# Mutating an antibody Fv against a Pseudomonas YebG family protein

The most distinctive residue of this site on the Pseudomonas YebG family protein is a loop glutamate, which the starting Fv contacts with both its heavy chain (HC) and light chain (LC). All structures and outcomes here are model predictions, not experimental measurements.

Target: MAVEVLYRSTRDLETIFLDRKLADAHDQMLELAEVVGQVLEKNIPGLNENQAEEIGIFLARHRSIFAAAFKSNVEALAELK

Starting Fv: VH: QVQLKQSDAELVKPGASVKISCKASGYTDDNNLNHWVKQKPEQGLDWIGYIVPAIGLIKYNEKFKDKVTLTADKSSSTASMHLNSLTSEDSAVYFCKRIEYGLTYWGQGTTLTVSS VL: DILMTQSHKFMSTSVGDRVSITCKASQDVKKHLAWYQQKPGRSPKVLIYSASRRATGVPDRFTGSGSGTDFTLTISNVQSEDLTDYFCQQLLSDHRTFGVGTKLELK

Folding the sequences together gives this model.
């Protein structure tokens, strides 16, 4: 018996995957974005909740590029220009 | 930032078919729901359906399932809605819409006029 | 399907007043509720998402509240540009239903 299973993101309900690992990675990315946004909002004067959320999502979506840049490869950020 | 640009207004005869397109610029996530919405003049909004390009999943509002066919071309970041057997009841403004990371994006709307 | 009811199709107000527009869902939609503003000839604009979160660039006078089945959009200190149409939409189920809208008019 063949059954196809769909995996919907639990955090935004706007993304659907055929692969559970992709859905889990997407939700992990969203969780990271939330925490980053909270840290930024608390520590940067003048940054409002919506701006902090947008920044958190941007960083989390590109986390492997930023990780490379933070470690030693600043040139990796050129891809985001 | 995502921008959604729809095809130009259409004036067509009853019985014809039409294709309305919606091209996304900026970041696109093919696993995201690509929605379509209908609005007749001075009336509310009707949800038509969505397509998920990455997996080919399509959901229709039962009201529109025999009128509308949704397609998507991942290589051009373009979703399209085909309307068949047009009547005056199909005259409306049609919007594409997506929500990415809580941010809502609407296309500019495509006005369809079905006139004999 | 989840039915979205806006009990008043029209509401009259004056500039400077406080007005509350209501939206009721036929089923629990938790906080998956958005409010949109639409001016004639324009695309809808999101004001509130997740029931109470103000979208970027939306003035502080717009406040969303509620969860579950009962939701309210409150506009304090109404401005002349606020005299237009407001729609709610539930985002929980695949059939993303809209309320019929409430037109805010000058008294």
């Amino acid at each position: 018996m063949a059954v196809e299973v769909l995996y919907r993101s639990t955090r935004d309900l706007e993304t659907i995957f055929l692969d559970r690992k992709l859905a889990d990675a997407h939700d992990q990315m969203l969780e990271l974005a939330e925490v980053v946004g909270q840290v930024l909002e608390k520590n940067i004067p003048g940054l409002n909740e919506n701006q902090a959320e947008e920044i958190g999502i941007f960083l989390a979506r590109h986390r492997s590029i930023f990780a490379a840049a933070f470690k030693s490869n600043v040139e990796a950020l050129a891809e985001l220009k | 930032q995502v921008q959604l640009k729809q095809s130009d207004a259409e004036l067509v005869k009853p019985g014809a078919s039409v294709k309305i397109s919606c091209k996304a610029s900026g970041y696109t996530d093919d696993n995201n729901l690509n929605h379509w919405v209908k609005q007749k003049p001075e009336q509310g909004l009707d949800w038509i359906g969505y397509i998920v390009p990455a997996i080919g999943l399509i959901k229709y509002n039962e009201k529109f399932k025999d009128k509308v066919t949704l397609t998507a071309d991942k290589s051009s970041s373009t979703a399209s809605m085909h309307l068949n057997s047009l009547t005056s009841e199909d005259s409306a403004v049609y919007f594409c819409k997506r929500i990415e990371y809580g941010l809502t994006y609407w296309g500019q709307g495509t006005t369809l006029t079905v006139s004999s | 399907d989840i039915l979205m009811t806006q009990s008043h199709k029209f509401m009259s107000t004056s500039v400077g007043d406080r007005v509350s527009i209501t939206c009721k869902a036929s089923q629990d939609v938790k906080k998956h509720l958005a409010w949109y503003q639409q001016k004639p000839g324009r695309s809808p604009k999101v004001l509130i998402y997740s029931a109470s979160r103000r979208a970027t660039g939306v003035p502080d006078r717009f406040t969303g509240s509620g969860s579950g089945t009962d939701f309210t959009l409150t506009i304090s200190n109404v401005q002349s540009e606020d005299l237009t149409d407001y729609f709610c939409q539930q985002l929980l189920s695949d059939h993303r239903t809209f309320g019929v809208g409430t037109k805010l008019e000058l008294k």

Numbering is sequential along each chain, and residues without an HC or LC label belong to the target.

That glutamate, E14, hydrogen-bonds with HC H35 and forms a salt bridge with LC R96. CDR-H1 pairs backbone to backbone with E14 and I16, while CDR-L2 faces the acidic helical residues E49, E53 and E54. Each design is built on and compared with the incumbent, the best design so far.

## HC N32E + HC H35K + HC I55V + LC D94N

This design is predicted to bind much more weakly, and it has no reliable pose. In the incumbent, HC N32 and HC H35 hydrogen-bond with E14, HC I55 covers I16 and L18, and LC D94 pairs with R8. Three simultaneous charge changes may upset the polar network.

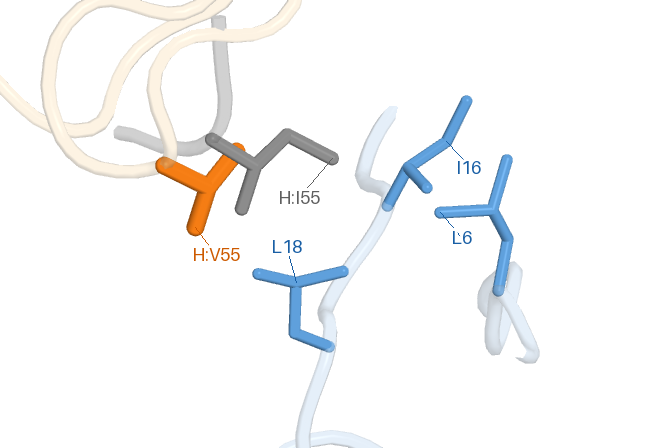
HC I55V is overlaid on the incumbent's pose near L6, I16 and L18, with the old side chain gray, the new orange and target residues blue. These views use one predicted model apiece and draw its polar contacts as dashes; only those that persist from model to model count as bonds in the text.

## HC L33F + LC T56A

Predicted binding is reduced, and the new contacts are uncertain. HC L33 lies against E14, T15 and I16, where a rigid ring may crowd the backbone pairing. Alanine also lacks the hydroxyl of LC T56, which hydrogen-bonds with E54.

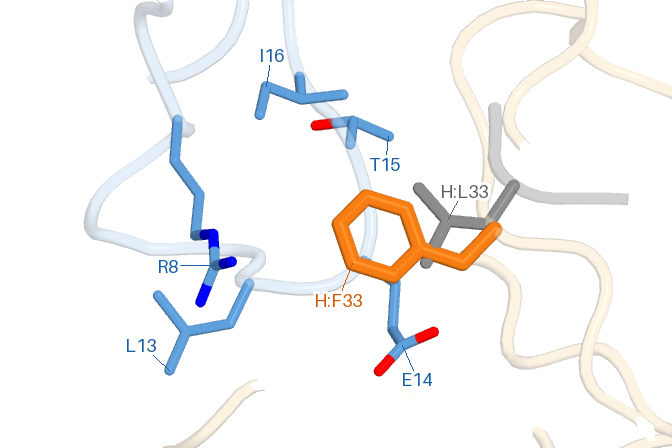
HC L33F is shown beside E14, T15 and I16.

## HC L33F + HC H35F + HC I99F + LC Y49M

Expect a much weaker binder. No dependable complex emerges, but three phenylalanines around E14 plausibly crowd a carboxylate that needs polar partners. The side chains that hydrogen-bond with E14 (HC H35) and E53 (LC Y49) are also gone.

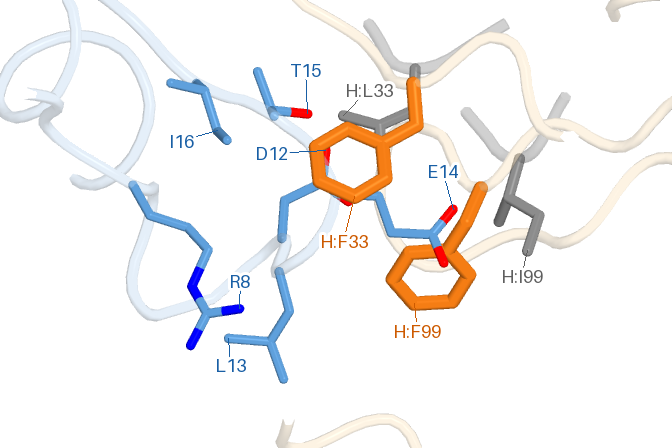
HC L33F + HC I99F appear with R8 and the stretch from D12 to I16.

## HC L57P + HC I99N

Predicted binding is essentially unchanged, so the starting Fv stays. Proline gives up leucine's contacts with L6 and I16, but HC I55 now reaches L6 and F17, and HC V52 reaches I16, perhaps compensating. HC N99 rests against E14 as isoleucine does.

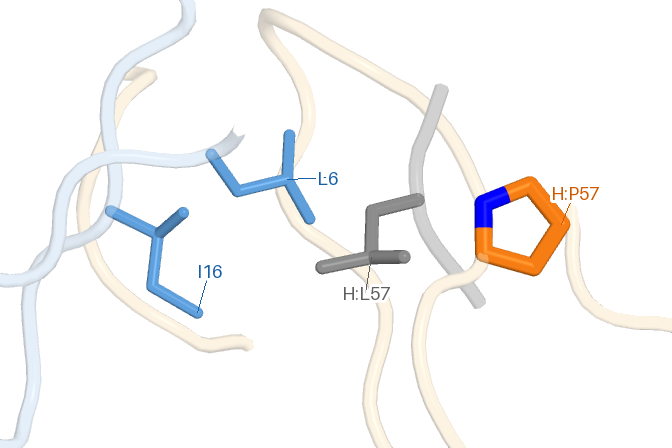
HC L57P is shown with L6 and I16.

## HC N31H + HC N32V

This pair is predicted to bind more tightly and becomes the incumbent. HC H31 keeps the backbone pairing with I16 and lies against I16 and F17, though asparagine's additional hydrogen bond disappears. HC V32 trades a bond to the E14 backbone for packing against T15. Nonpolar contact along the strand may outweigh the lost bonds. Elsewhere, the HC Y27 backbone gains a hydrogen bond with R61.

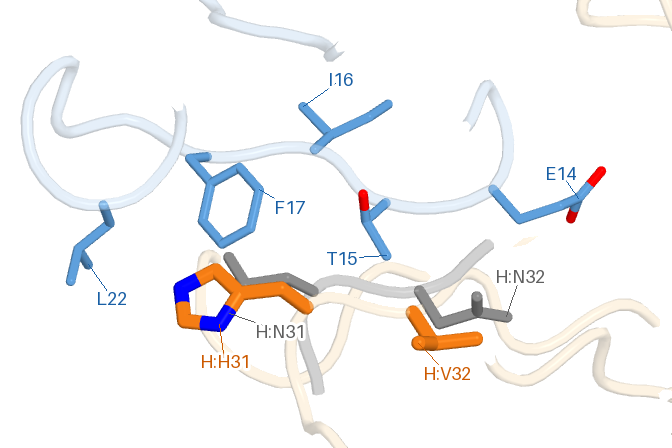
HC N31H + HC N32V appear alongside E14, T15, I16 and F17.

## HC I55L + HC L57Q + LC T56S + LC R96Q

The predicted effect is strongly negative, with no trustworthy pose. Glutamine cannot replace the salt bridge from LC R96 to E14, which is one likely cause. The HC mutations also alter the hydrophobic cover over L6, I16 and L18.

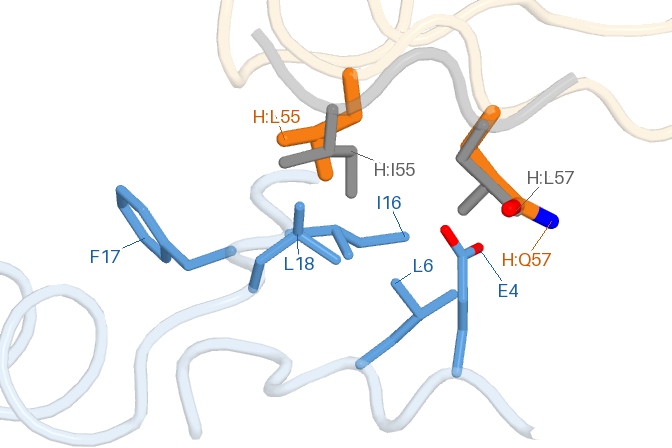
HC I55L + HC L57Q are drawn near L6, I16 and L18.

## HC V32T + LC L91S

This design is expected to be a weaker binder. Threonine resembles valine in shape but only grazes T15, suggesting that a hydroxyl substitutes poorly for a methyl here. LC position 91 makes little contact either way, although nearby LC R96 loses its bond to the L13 backbone. The bond from HC Y27 to R61 goes too.

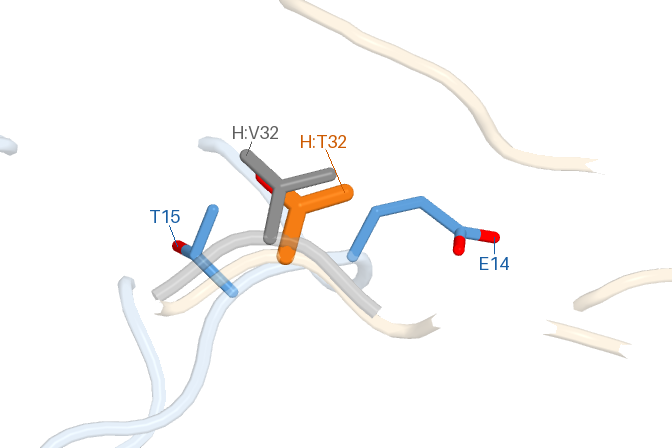
HC V32T is shown with E14 and T15.

## HC G102F + HC L103R + LC R53K + LC A55G

Predicted binding is improved, and all four mutations carry forward. Where glycine makes no lasting contact, HC F102 reaches R11, D12, L30 and E53. HC R103 replaces leucine's packing against E54 with a salt bridge to E53 and a hydrogen bond to the N50 backbone.

LC K53 keeps only the E53 salt bridge, letting go of E49 and N50, and LC position 55 stays peripheral. The new CDR-H3 contacts are the likeliest source of the gain, though neither mutation is tested alone.

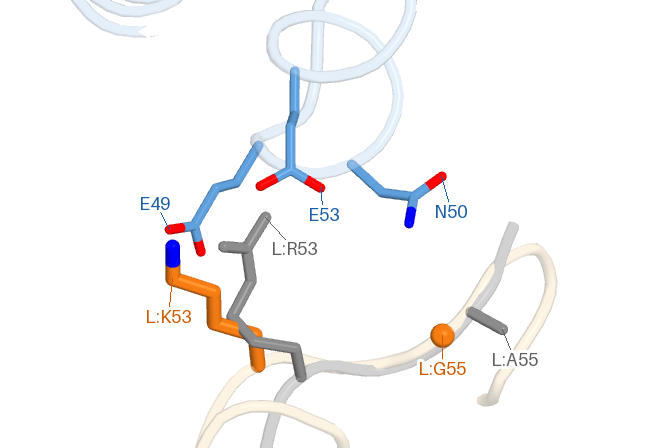
LC R53K + LC A55G appear with E49, N50 and E53.

## HC Y27Q + HC F102N + LC T56Y + LC L92F

Here the predicted effect is negative. HC N102 offers a hydrogen bond to E53 in place of the ring's broad packing, and HC Q27 largely withdraws from R61 and H62. HC R103 switches from E53 to E54, while LC K53 also loses E53. LC Y56 leans on N50 instead of hydrogen-bonding, and LC position 92 remains marginal. Lost packing and rearranged salt bridges could both contribute.

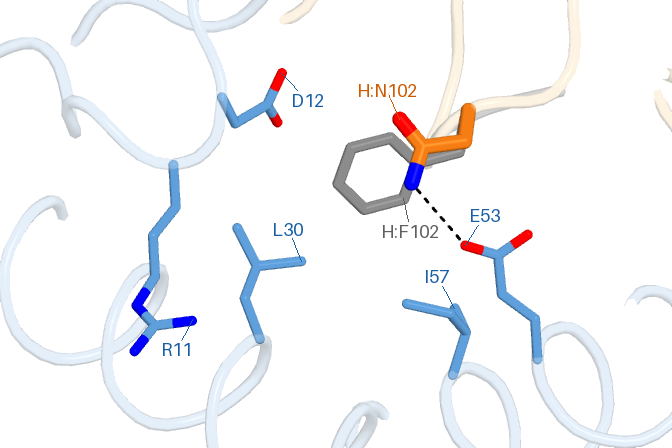
HC F102N is drawn among R11, D12, L30, E53 and I57.

## HC Y50V + HC I99V

Predicted binding is sharply reduced, and the Fv cannot be placed with confidence. In the incumbent, HC Y50 hydrogen-bonds with R8 and touches I16, while HC I99 rests on E14. Two shorter side chains may leave gaps, and valine has no hydroxyl for R8.

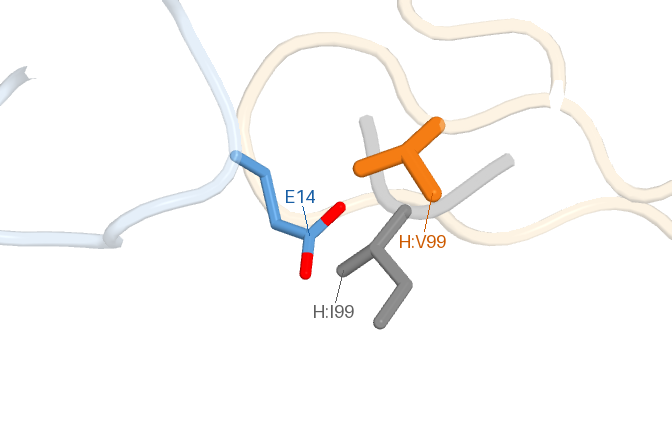
HC I99V is overlaid on the incumbent's pose beside E14.

## HC D29Y + HC L57Y

This design is expected to be a stronger binder and takes over as incumbent. HC D29 only brushes H26 and R61, whereas tyrosine lies against T15, F17 and H26, a partly aromatic patch that plausibly suits a ring. HC Y57 preserves leucine's contacts with L6 and I16. Nearby, HC L33 regains contact with T15 as HC V32 loses it.

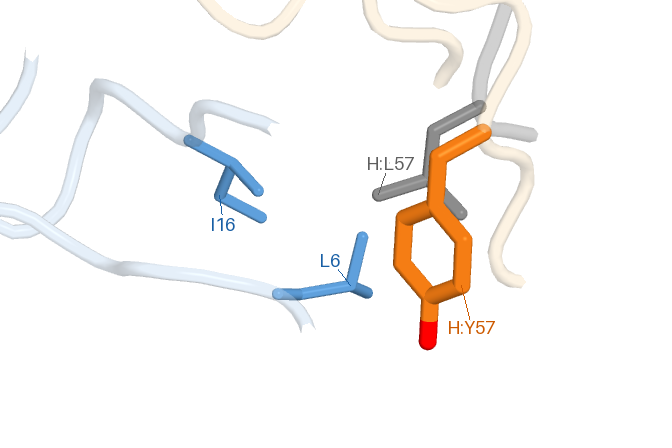
HC L57Y is shown with L6 and I16.

## HC H31W + HC F102V

The pair is predicted to bind far more weakly. HC V102 still touches E53 and I57 but falls short of D12 and L30. HC W31 keeps the I16 pairing and F17 contact and adds T15, yet HC Y29 loses T15 and H26. The bulky indole may be displacing its neighbor while valine underfills its own site.

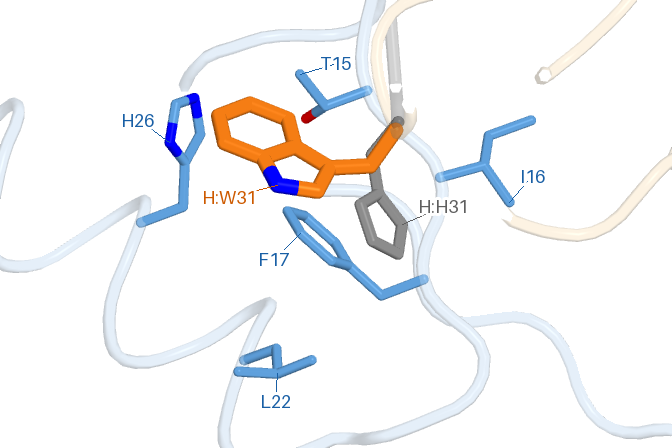
HC H31W appears with T15, I16, F17 and H26.

## HC Y29F + HC H35R + HC I99G + LC L92M

Predicted binding drops steeply, leaving no credible pose to inspect. HC H35 and HC I99 both contact E14 in the incumbent. Arginine has the complementary charge but may be too long, and glycine removes the packing side chain altogether. The other two mutations cannot be judged separately.

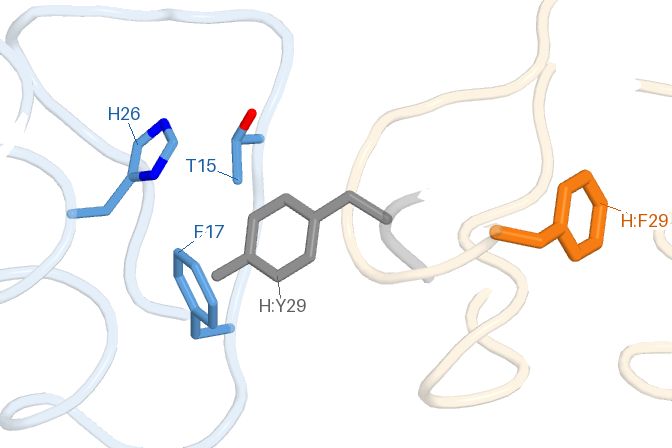
HC Y29F is drawn with T15, F17 and H26.

## HC Y27S + HC Y29F + HC Y57S + HC Y101I

Replacing these four tyrosines has a negative predicted effect. HC S27 loses R61, HC F29 loses F17, and HC S57 leaves I16 and hardly reaches L6. HC I101 retains packing against H26, I57 and R61 but loses M29 and the R61 hydrogen bond. The cost probably reflects thinner contact across several patches.

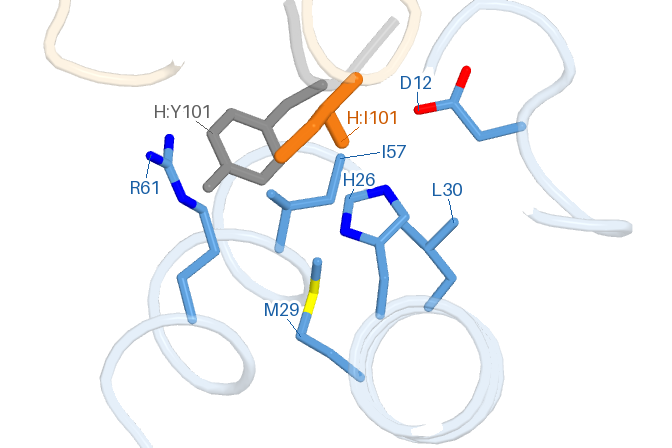
HC Y101I is shown among H26, M29, I57 and R61.

## LC Y49R + LC R96K

Predicted binding is about the same, and the incumbent stays. LC R49 replaces tyrosine's hydrogen bond and packing at E53 with a salt bridge, but LC K53 loses its own, so the changes may cancel. LC K96 keeps the E14 salt bridge without the L13 backbone bond, suggesting that charge is the main requirement there.

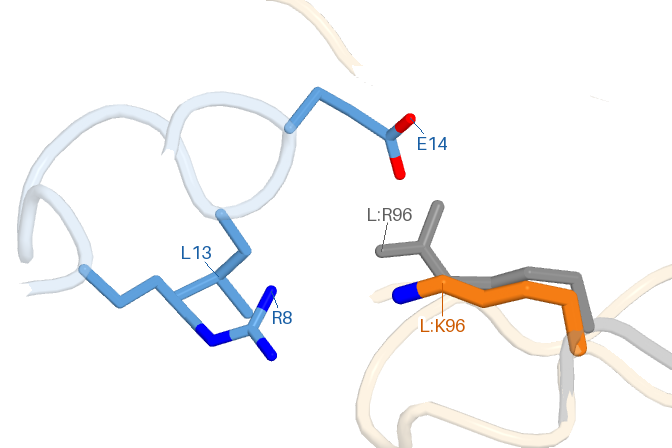
LC R96K appears with R8, L13 and E14.

## HC I99L + HC R103T

This design is expected to be a much weaker binder. HC L99 still rests on E14, but HC T103 loses arginine's links to N50 and E53. HC F102 also comes away from D12 and L30, hinting that the mutations shift CDR-H3.

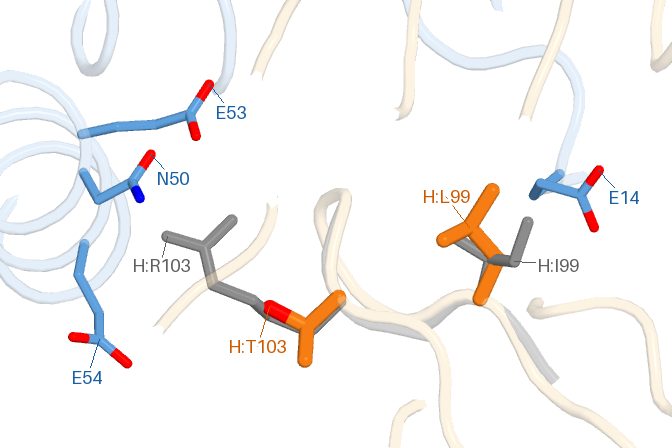
HC I99L + HC R103T are drawn with E14, N50, E53 and E54.

## HC R103N + LC L92M

Predicted binding is reduced. HC N103 merely grazes E54, without the E53 salt bridge or N50 bond, and LC T56 moves its hydrogen bond from N50 to E54. Since LC position 92 scarcely meets L13 in either form, losing the arginine is the more plausible cause.

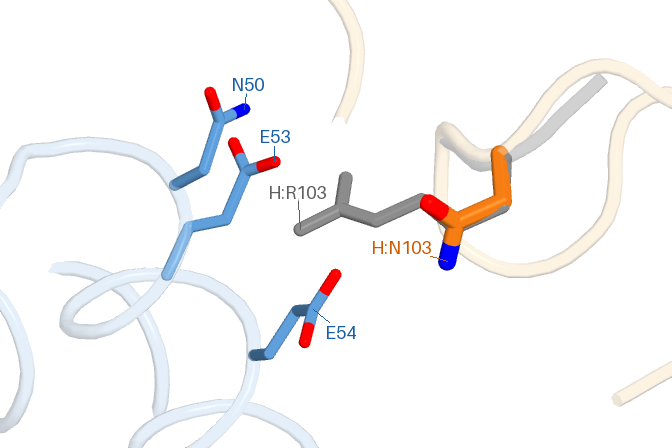
HC R103N is shown near N50, E53 and E54.

## The resulting design and what the target wants

The best design carries HC D29Y + HC N31H + HC N32V + HC L57Y + HC G102F + HC L103R + LC R53K + LC A55G. It is predicted to bind much more tightly than the starting Fv, with a confidently modelled interface.

Final Fv: VH: QVQLKQSDAELVKPGASVKISCKASGYTYDHVLNHWVKQKPEQGLDWIGYIVPAIGYIKYNEKFKDKVTLTADKSSSTASMHLNSLTSEDSAVYFCKRIEYFRTYWGQGTTLTVSS VL: DILMTQSHKFMSTSVGDRVSITCKASQDVKKHLAWYQQKPGRSPKVLIYSASKRGTGVPDRFTGSGSGTDFTLTISNVQSEDLTDYFCQQLLSDHRTFGVGTKLELK

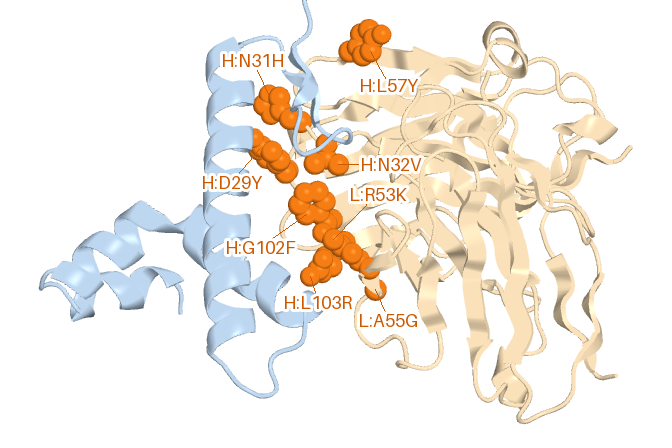
The whole final complex shows the target in pale blue, the Fv in pale orange and the mutated side chains as orange spheres.

The predictions favor keeping E14 between HC H35 and a positive side chain at LC 96, with HC 31 and HC 33 paired to the target backbone. Along the strand, they favor hydrophobic or aromatic cover: HC Y29 over T15 and F17, and HC Y50, HC I55 and HC Y57 around I16. On the helical side, they favor rings at HC 101 and HC 102, reaching M29, L30 and I57, and arginine at HC 103 facing E53.

They disfavor crowding E14, neutralizing LC 96, shrinking HC F102 and replacing HC R103 with a short neutral residue. Every design changes several residues, so these preferences for individual positions remain inferences.